Shaping a nanobody against a lipocalin-like domain

The target is a lipocalin-like domain-containing protein, with this sequence: MKKSIIFCALLVLFCSCSNDNIKAVTTDYQGKWELYQMSGNIPNGETTGAAMEWQEYYFFNTDGSFTKSRTRNGTKTEISGTYIITKIQEESFLELTYKTNSELIGSCYGNNKEELTILPNSVLSSSWKNCDGPGLEYKKTN

The binder is a nanobody of 113 residues, and it starts out as: DVQLQASGGGSVQAGGSLRLSCVASQNLSLFVSFGWYRQVPGSQRERVALIYRDRPTYAGSVEGRFTISRDNAKNSIYLQMNNLKPEDSAVYYCRANKNGTYWGQGTQVTVSS

Predicted starting complex, target first:
Amino acid sequence: MKKSIIFCALLVLFCSCSNDNIKAVTTDYQGKWELYQMSGNIPNGETTGAAMEWQEYYFFNTDGSFTKSRTRNGTKTEISGTYIITKIQEESFLELTYKTNSELIGSCYGNNKEELTILPNSVLSSSWKNCDGPGLEYKKTN
Amino acid sequence: DVQLQASGGGSVQAGGSLRLSCVASQNLSLFVSFGWYRQVPGSQRERVALIYRDRPTYAGSVEGRFTISRDNAKNSIYLQMNNLKPEDSAVYYCRANKNGTYWGQGTQVTVSS
Repeated sequence: MKKSIIFCALLVLFCSCSNDNIKAVTTDYQGKWELYQMSGNIPNGETTGAAMEWQEYYFFNTDGSFTKSRTRNGTKTEISGTYIITKIQEESFLELTYKTNSELIGSCYGNNKEELTILPNSVLSSSWKNCDGPGLEYKKTN
Repeated sequence: DVQLQASGGGSVQAGGSLRLSCVASQNLSLFVSFGWYRQVPGSQRERVALIYRDRPTYAGSVEGRFTISRDNAKNSIYLQMNNLKPEDSAVYYCRANKNGTYWGQGTQVTVSS
């Protein structure tokens, strides 16, 4: 609510530190994350740019929603869901939950969930490679 | 460096059982997933069973007959194969993942009618 933020800003040169921290955390992932590298189990299987078998991005919103878009053979397919930040055994990742099943979902669980491991240097890495999926690496582009 | 050493293959008549073992050179808690795969000559290697984190899954052709398990204390992954069929004959490979994919050497399973 804009008014709550504005009132925190008005009292706020003392309260907005909390709001600024919250915004900073949520904006760390907000925006467009584009697939920049594919890899596989085949030697020399890494591809980048136009050489990749498909083009793909996520757009993460600050309200915890997201869209995934894949362009393959000239056809764009889009699906959406929600995401959270979660931790398993000292590994932090984005856990994505889709509203419907789709071929776009790269899951080792065989369900409507997907995991993107949070790596250094603003990289997200798909966990799908752990169950015979391709290696998929994403960079933030906006 | 990760090494995986698979064993336990052999010849058995249809309806029999075998237990495959795969010993890792590192603590199993360091890995995200473990699997058993098989390959017949002229075919691609196919997944038979997988543990991802702690959840096992199976190929439909082996569900109810095969069980994947692990023993962290022995750094070992197992494939218990029951009610074996001639079509289960293949070279079996174990696999583990953490920041990369690691394969064991194959162990031959031969099921005669």

Residues are numbered sequentially along each chain, with no antibody numbering scheme. Every structure and every verdict here comes from computation, and none from measurement.

The site brings together the target's loop residues Cys108, Tyr109, Cys131 and Asp132, its strand residues Ile88 and Glu115, and a helical stretch holding Ser127, Lys129 and Asn130. The nanobody's CDR2 faces the area around Tyr109 and Glu115, while its CDR1 meets Asn130. Its framework residues Tyr37 and Arg47 join Arg95 of CDR3 around the target's Asp132. Each step mutates the best design so far, which we call the parent. All mutations are in the binder, and the residues they are said to contact belong to the target.

Step 1. We begin in CDR2 with Tyr52Phe/Arg55Asn. Tyr52 lies against Cys108, Tyr109, Glu115 and Asn130 and hydrogen bonds to Glu115 and Ser127, while Arg55 rests on Tyr109. The predicted affinity conferred by the pair exceeds that of the starting design, so this becomes the parent. Phe52 keeps the ring in the same spot without the hydroxyl's bonds, Asn55 hydrogen bonds to the backbone of Tyr109, and the binder's Arg53 loses a salt bridge to Glu91. A partly buried hydroxyl may cost more to strip of water than its bonds repay, though either mutation could account for the gain.

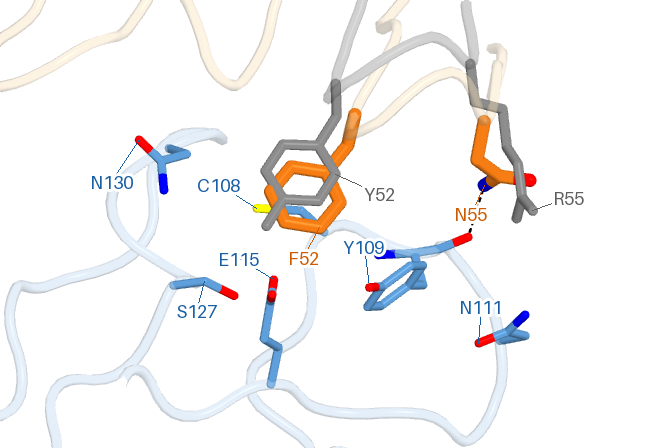
Tyr52Phe/Arg55Asn near the target's Cys108, Tyr109, Glu115 and Ser127, with old side chains gray, new ones orange and target residues blue. Each close-up shows one of several predicted models, with close polar atoms joined by dashes; the text follows the consensus of the predictions, so the two can differ.

Step 2. Next is Val32Pro in CDR1, where the valine sits against Asn130. The mutation is predicted to stabilize the complex, and we carry it forward. Pro32 only grazes Asn130, but its neighbors adjust: the binder's Ser33 settles against Asn130, Phe52 draws away from that residue, and Arg53 comes to lie on Tyr109. Since proline restricts the backbone, the benefit probably comes from the shape or stiffness of the loop.

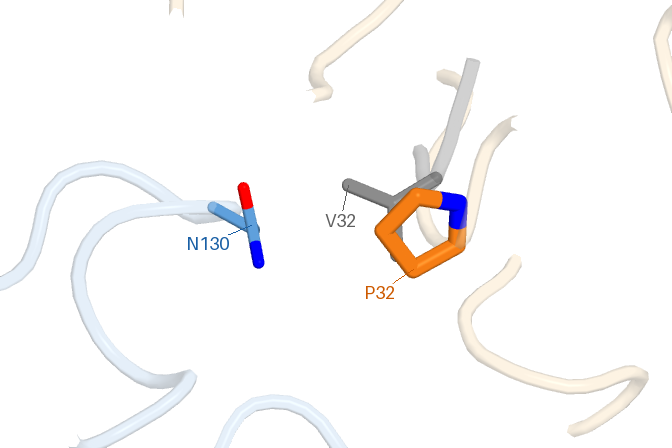
Val32Pro beside the target's Asn130.

Step 3. Phe52Met/Thr57Phe changes CDR2 at two places. Phe52 now nestles among Cys108, Tyr109, Glu115 and Ser127, and Thr57 just brushes Tyr109 and Gly110. The pair renders the binder far less sticky in the prediction, and the parent stays. No reliable binding arrangement emerges, so we have no new contacts to read. Flexible methionine may be a poor substitute for a flat ring, or the bulk at 57 may crowd the target's loop.

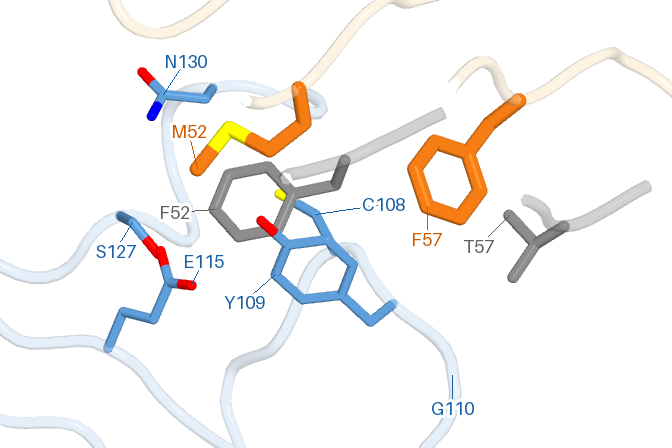
Phe52Met/Thr57Phe with the target's Cys108, Tyr109, Gly110, Glu115 and Ser127.

Step 4. Asn55Met comes alone, replacing a CDR2 residue that leans on Tyr109. The computed affinity trails the parent's, and we keep asparagine. Met55 makes only glancing contact with Tyr109, Gly110 and Asn111. A short polar side chain seems to suit the edge of this loop better than a long greasy one that finds nowhere to settle.

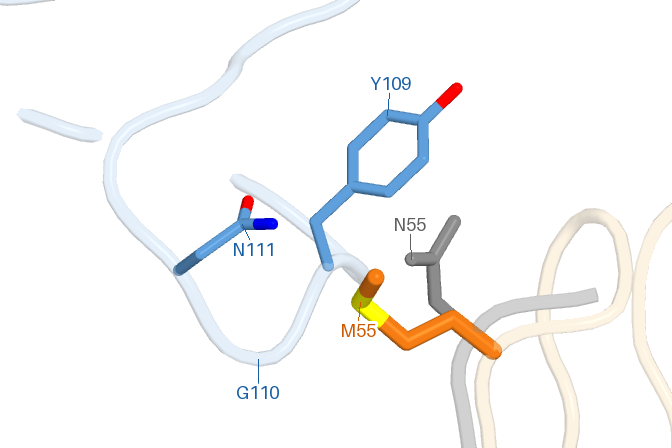
Asn55Met alongside the target's Tyr109, Gly110 and Asn111.

Step 5. Now consider Ser29Tyr/Ser33Thr/Asn97Leu. In CDR1, Ser29 skims Gln89, and Ser33 both touches Asn130 and hydrogen bonds to its backbone. Asn97 in CDR3 also meets Asn130. Together the mutations destabilize the modelled complex and are dropped. Tyr29 lies against Gln89, Thr33 and Leu97 keep the old contacts, and Pro32 closes on Asn130, while Arg53 comes off Tyr109. Extra bulk around Asn130 may nudge CDR2 from its seat, but we cannot single out one cause.

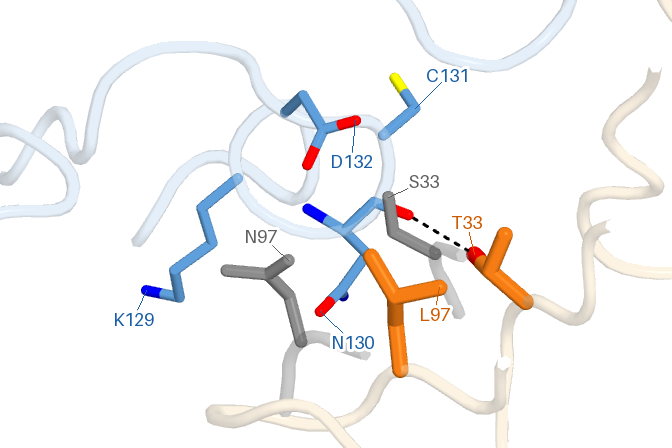
Asn97Leu and Ser33Thr near the target's Lys129, Asn130, Cys131 and Asp132.

Step 6. Ser33Ile/Arg53Val/Arg95Lys touches every CDR. Ser33 is bonded to the backbone of Asn130, Arg53 lies along Ile88 and Tyr109 and forms a salt bridge with Glu115, and Arg95 pairs with Asp132. The binder is predicted to become much less sticky, with no dependable placement on the target, so the parent stands. Valine has neither the reach nor the charge to pair with Glu115, and isoleucine may be too large beside Asn130. Lysine at least preserves the charge at 95.

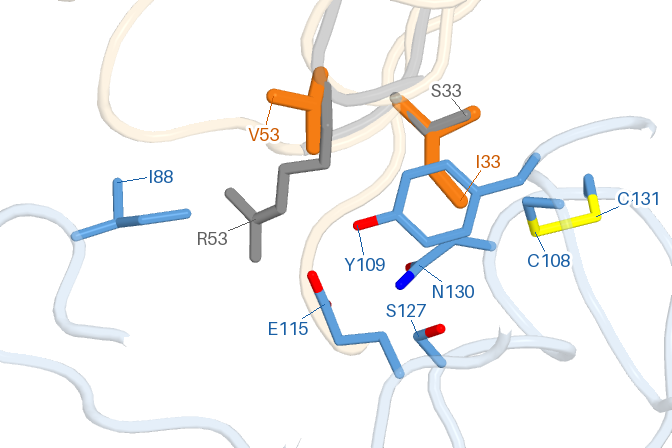
Arg53Val and Ser33Ile, overlaid on the parent's pose, with the target's Ile88, Tyr109, Glu115 and Asn130.

Step 7. In Pro32Ser/Phe52Tyr/Asn97Ala, the proline being replaced is at the fringe of Asn130, the phenylalanine sits among Cys108, Tyr109, Glu115 and Ser127, and the asparagine is against Asn130. The expected affinity falls far below the parent's, and we discard the variant. Yet Tyr52 recovers its hydrogen bonds to Glu115 and Ser127, and Ala97 still touches Asn130. The binder's Ser32, Arg95 and Asn99 even gain hydrogen bonds with Asn130. The contacts do not explain the drop, although it is consistent with undoing Pro32 and Phe52. More hydrogen bonds need not make a better predicted interface.

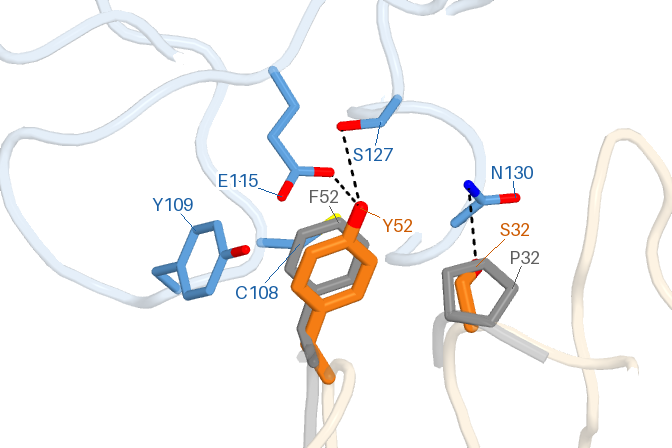
Phe52Tyr and Pro32Ser with the target's Tyr109, Glu115, Ser127 and Asn130.

Step 8. Phe52Met/Arg53Tyr/Asn97Gln replaces the ring beside Cys108 and Tyr109, the arginine paired with Glu115, and the amide next to Asn130. The prediction is a greatly destabilized complex, and the parent remains. The binder cannot be placed with any certainty. Tyrosine at 53 cannot supply a positive charge, and methionine again takes away the ring at 52, so either loss could be responsible.

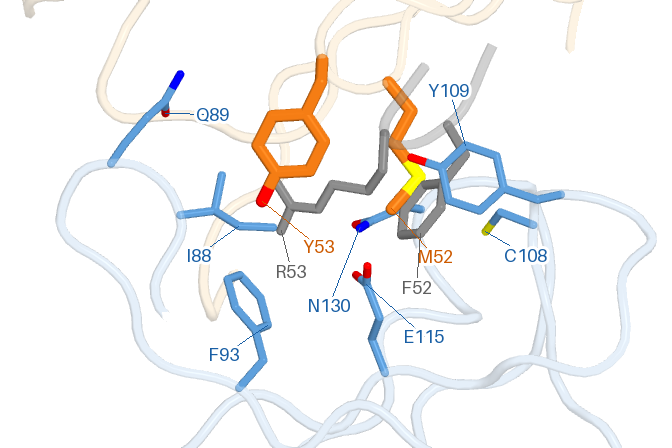
Phe52Met and Arg53Tyr near the target's Ile88, Phe93, Tyr109 and Glu115.

Step 9. We turn to Ser29Phe/Leu50Tyr/Phe52Ala. Ser29 is at the edge of Gln89, Leu50 in CDR2 covers Cys131, and Phe52 fills the space by Cys108 and Tyr109. These mutations leave the modelled binder far less sticky and are set aside. Again there is no trustworthy docked structure. Alanine probably leaves a hollow where the ring was, and tyrosine may not fit where leucine meets the cysteine.

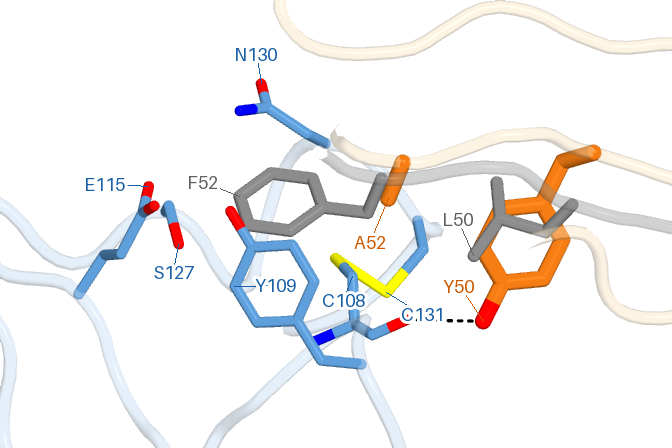
Phe52Ala and Leu50Tyr with the target's Cys108, Tyr109, Glu115 and Cys131.

Step 10. Ser29Leu/Ser33Ala/Arg95Lys alters the serine near Gln89, the serine bonded to the backbone of Asn130, and the arginine paired with Asp132. The predicted affinity surpasses the parent's, and all three mutations go forward. Leu29 still only skims Gln89, Ala33 stays against Asn130 without the hydrogen bond, and Lys95 maintains the salt bridge. The contacts do not reveal the source of the gain. They do suggest that small size matters more than a hydroxyl at 33, and that lysine alone is unlikely to explain step 6.

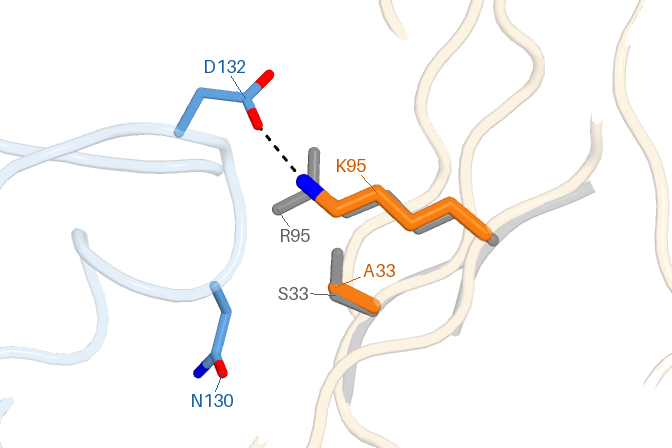
Ser33Ala and Arg95Lys beside the target's Asn130 and Asp132.

Step 11. Asn97Asp/Lys98Pro is confined to CDR3, where Asn97 rests against Asn130 and Lys98 lightly brushes it. The pair destabilizes the computed complex, so we keep the parent. Both new residues touch Asn130 much as before, and the binder's Arg47 moves against Cys131. Adding a negative charge while removing a positive one may be unfavorable at a site bearing Asp132 and Glu115, or proline may strain this loop.

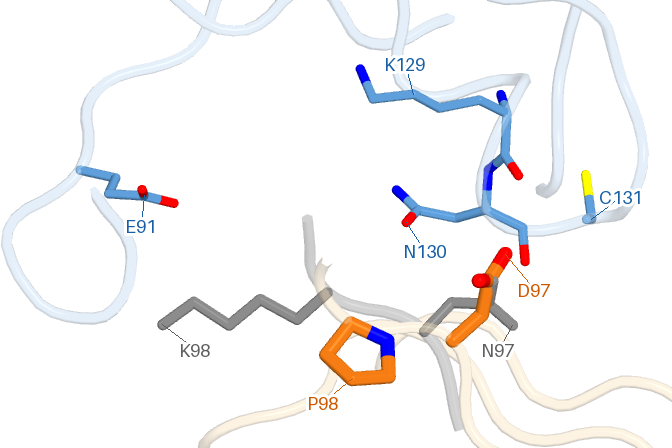
Asn97Asp/Lys98Pro near the target's Glu91, Lys129, Asn130 and Cys131.

Step 12. Phe52Lys/Thr57Leu exchanges the ring that meets Cys108, Tyr109, Glu115 and Ser127, along with the threonine bordering Tyr109 and Gly110. The binder is expected to be much less sticky, and neither mutation is kept. The model finds no convincing way to seat it. Lysine could in principle pair with Glu115, but that apparently does not make up for the lost ring, the larger residue at 57, or both.

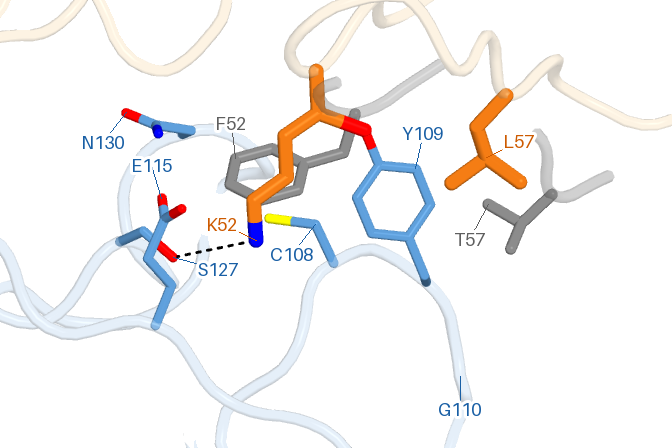
Phe52Lys/Thr57Leu with the target's Cys108, Tyr109, Gly110 and Glu115.

Step 13. Leu29Ala/Pro32Ala/Asn97Asp changes the light CDR1 contacts with Gln89 and Asn130, plus the firmer CDR3 contact with Asn130. The modelled affinity is lower than the parent's, which therefore stays. The contacts are essentially the same and offer no explanation. A looser CDR1 without proline would fit step 2, and an unwelcome charge at 97 would fit step 11.

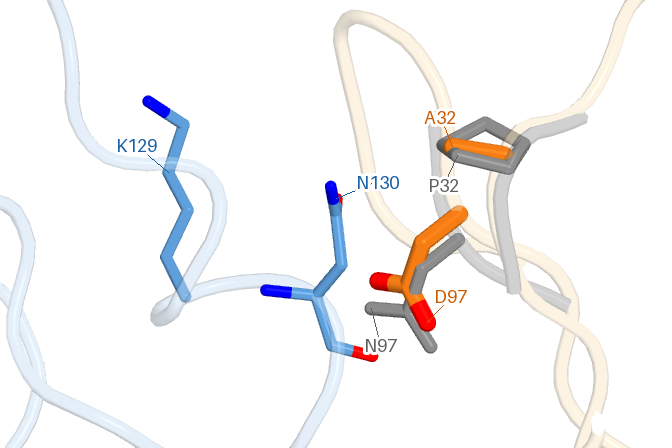
Asn97Asp and Pro32Ala beside the target's Lys129 and Asn130.

Step 14. Phe52Ser/Arg53His/Asn55Leu rewrites the CDR2 residues that surround Tyr109, including the salt bridge to Glu115. The complex is predicted to be severely destabilized, and the variant is dropped. No credible binding geometry remains. Serine is too small to replace the ring, histidine is short and mostly uncharged, and leucine has no polar group, so several losses probably add up.

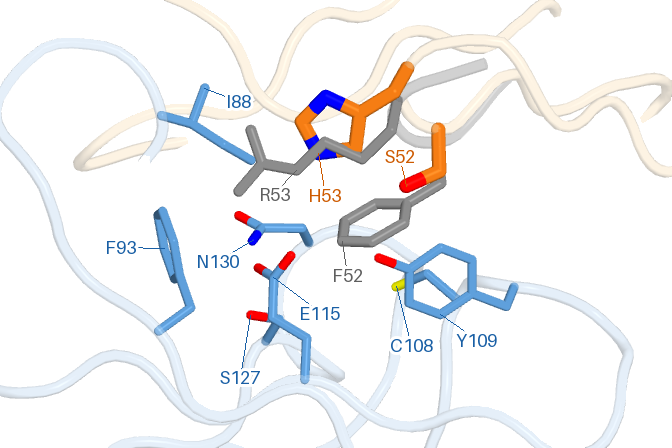
Arg53His and Phe52Ser, overlaid on the parent's pose, with the target's Ile88, Tyr109, Glu115 and Ser127.

Step 15. Leu29Phe is a single mutation in CDR1, at a residue that just reaches Gln89. It renders the binder about as sticky as before in the prediction, and the parent is retained. Phe29 makes fuller contact with Gln89, but covering a polar side chain at the rim seems to be worth little.

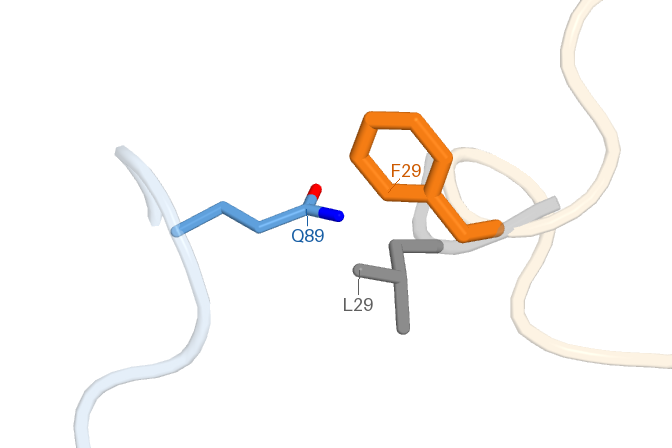
Leu29Phe next to the target's Gln89.

The best design is thus the one from step 10, carrying Ser29Leu/Val32Pro/Ser33Ala/Tyr52Phe/Arg55Asn/Arg95Lys. Its interface is modelled with confidence, and its predicted binding is far better than that of the starting design.

Its sequence is: DVQLQASGGGSVQAGGSLRLSCVASQNLLLFPAFGWYRQVPGSQRERVALIFRDNPTYAGSVEGRFTISRDNAKNSIYLQMNNLKPEDSAVYYCKANKNGTYWGQGTQVTVSS

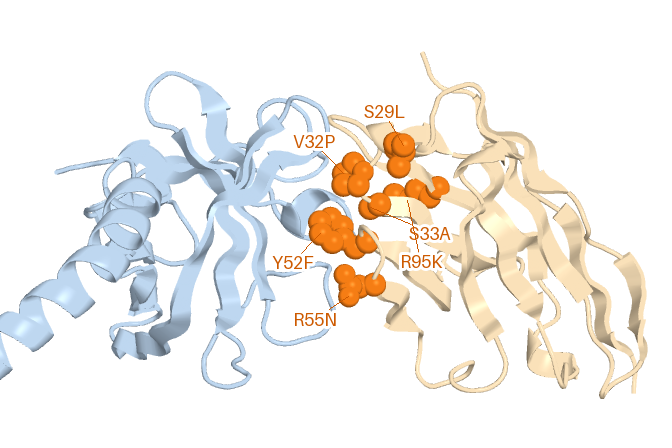
The whole final complex, with the target pale blue, the binder pale orange and the side chains that differ from the start as orange spheres.

So what does this target want? The predictions favor a CDR2 with phenylalanine at 52 against the target's Cys108, Tyr109, Glu115 and Ser127, arginine at 53 to reach Glu115, and a short polar asparagine at 55 beside Tyr109. Around the target's Asp132 they favor a positive charge at 95, lysine in the best design, alongside Tyr37 and Arg47, which are never varied here. Leu50 covers the cysteines. Near the target's Asn130 they favor proline at 32, a small residue at 33 and the original asparagine at 97. Position 29 accepts leucine or phenylalanine about equally.

The predictions disfavor methionine at 55, and every variant that gives up Phe52 or Arg53 fares far worse. Bulk at 33, 50 or 57 and an acid at 97 also appear only in poorer designs. Apart from methionine at 55, these mutations always come in combination, so the warnings are inferences. Overall, the predictions favor a snug fit and well-placed positive charges over simply adding hydrogen bonds.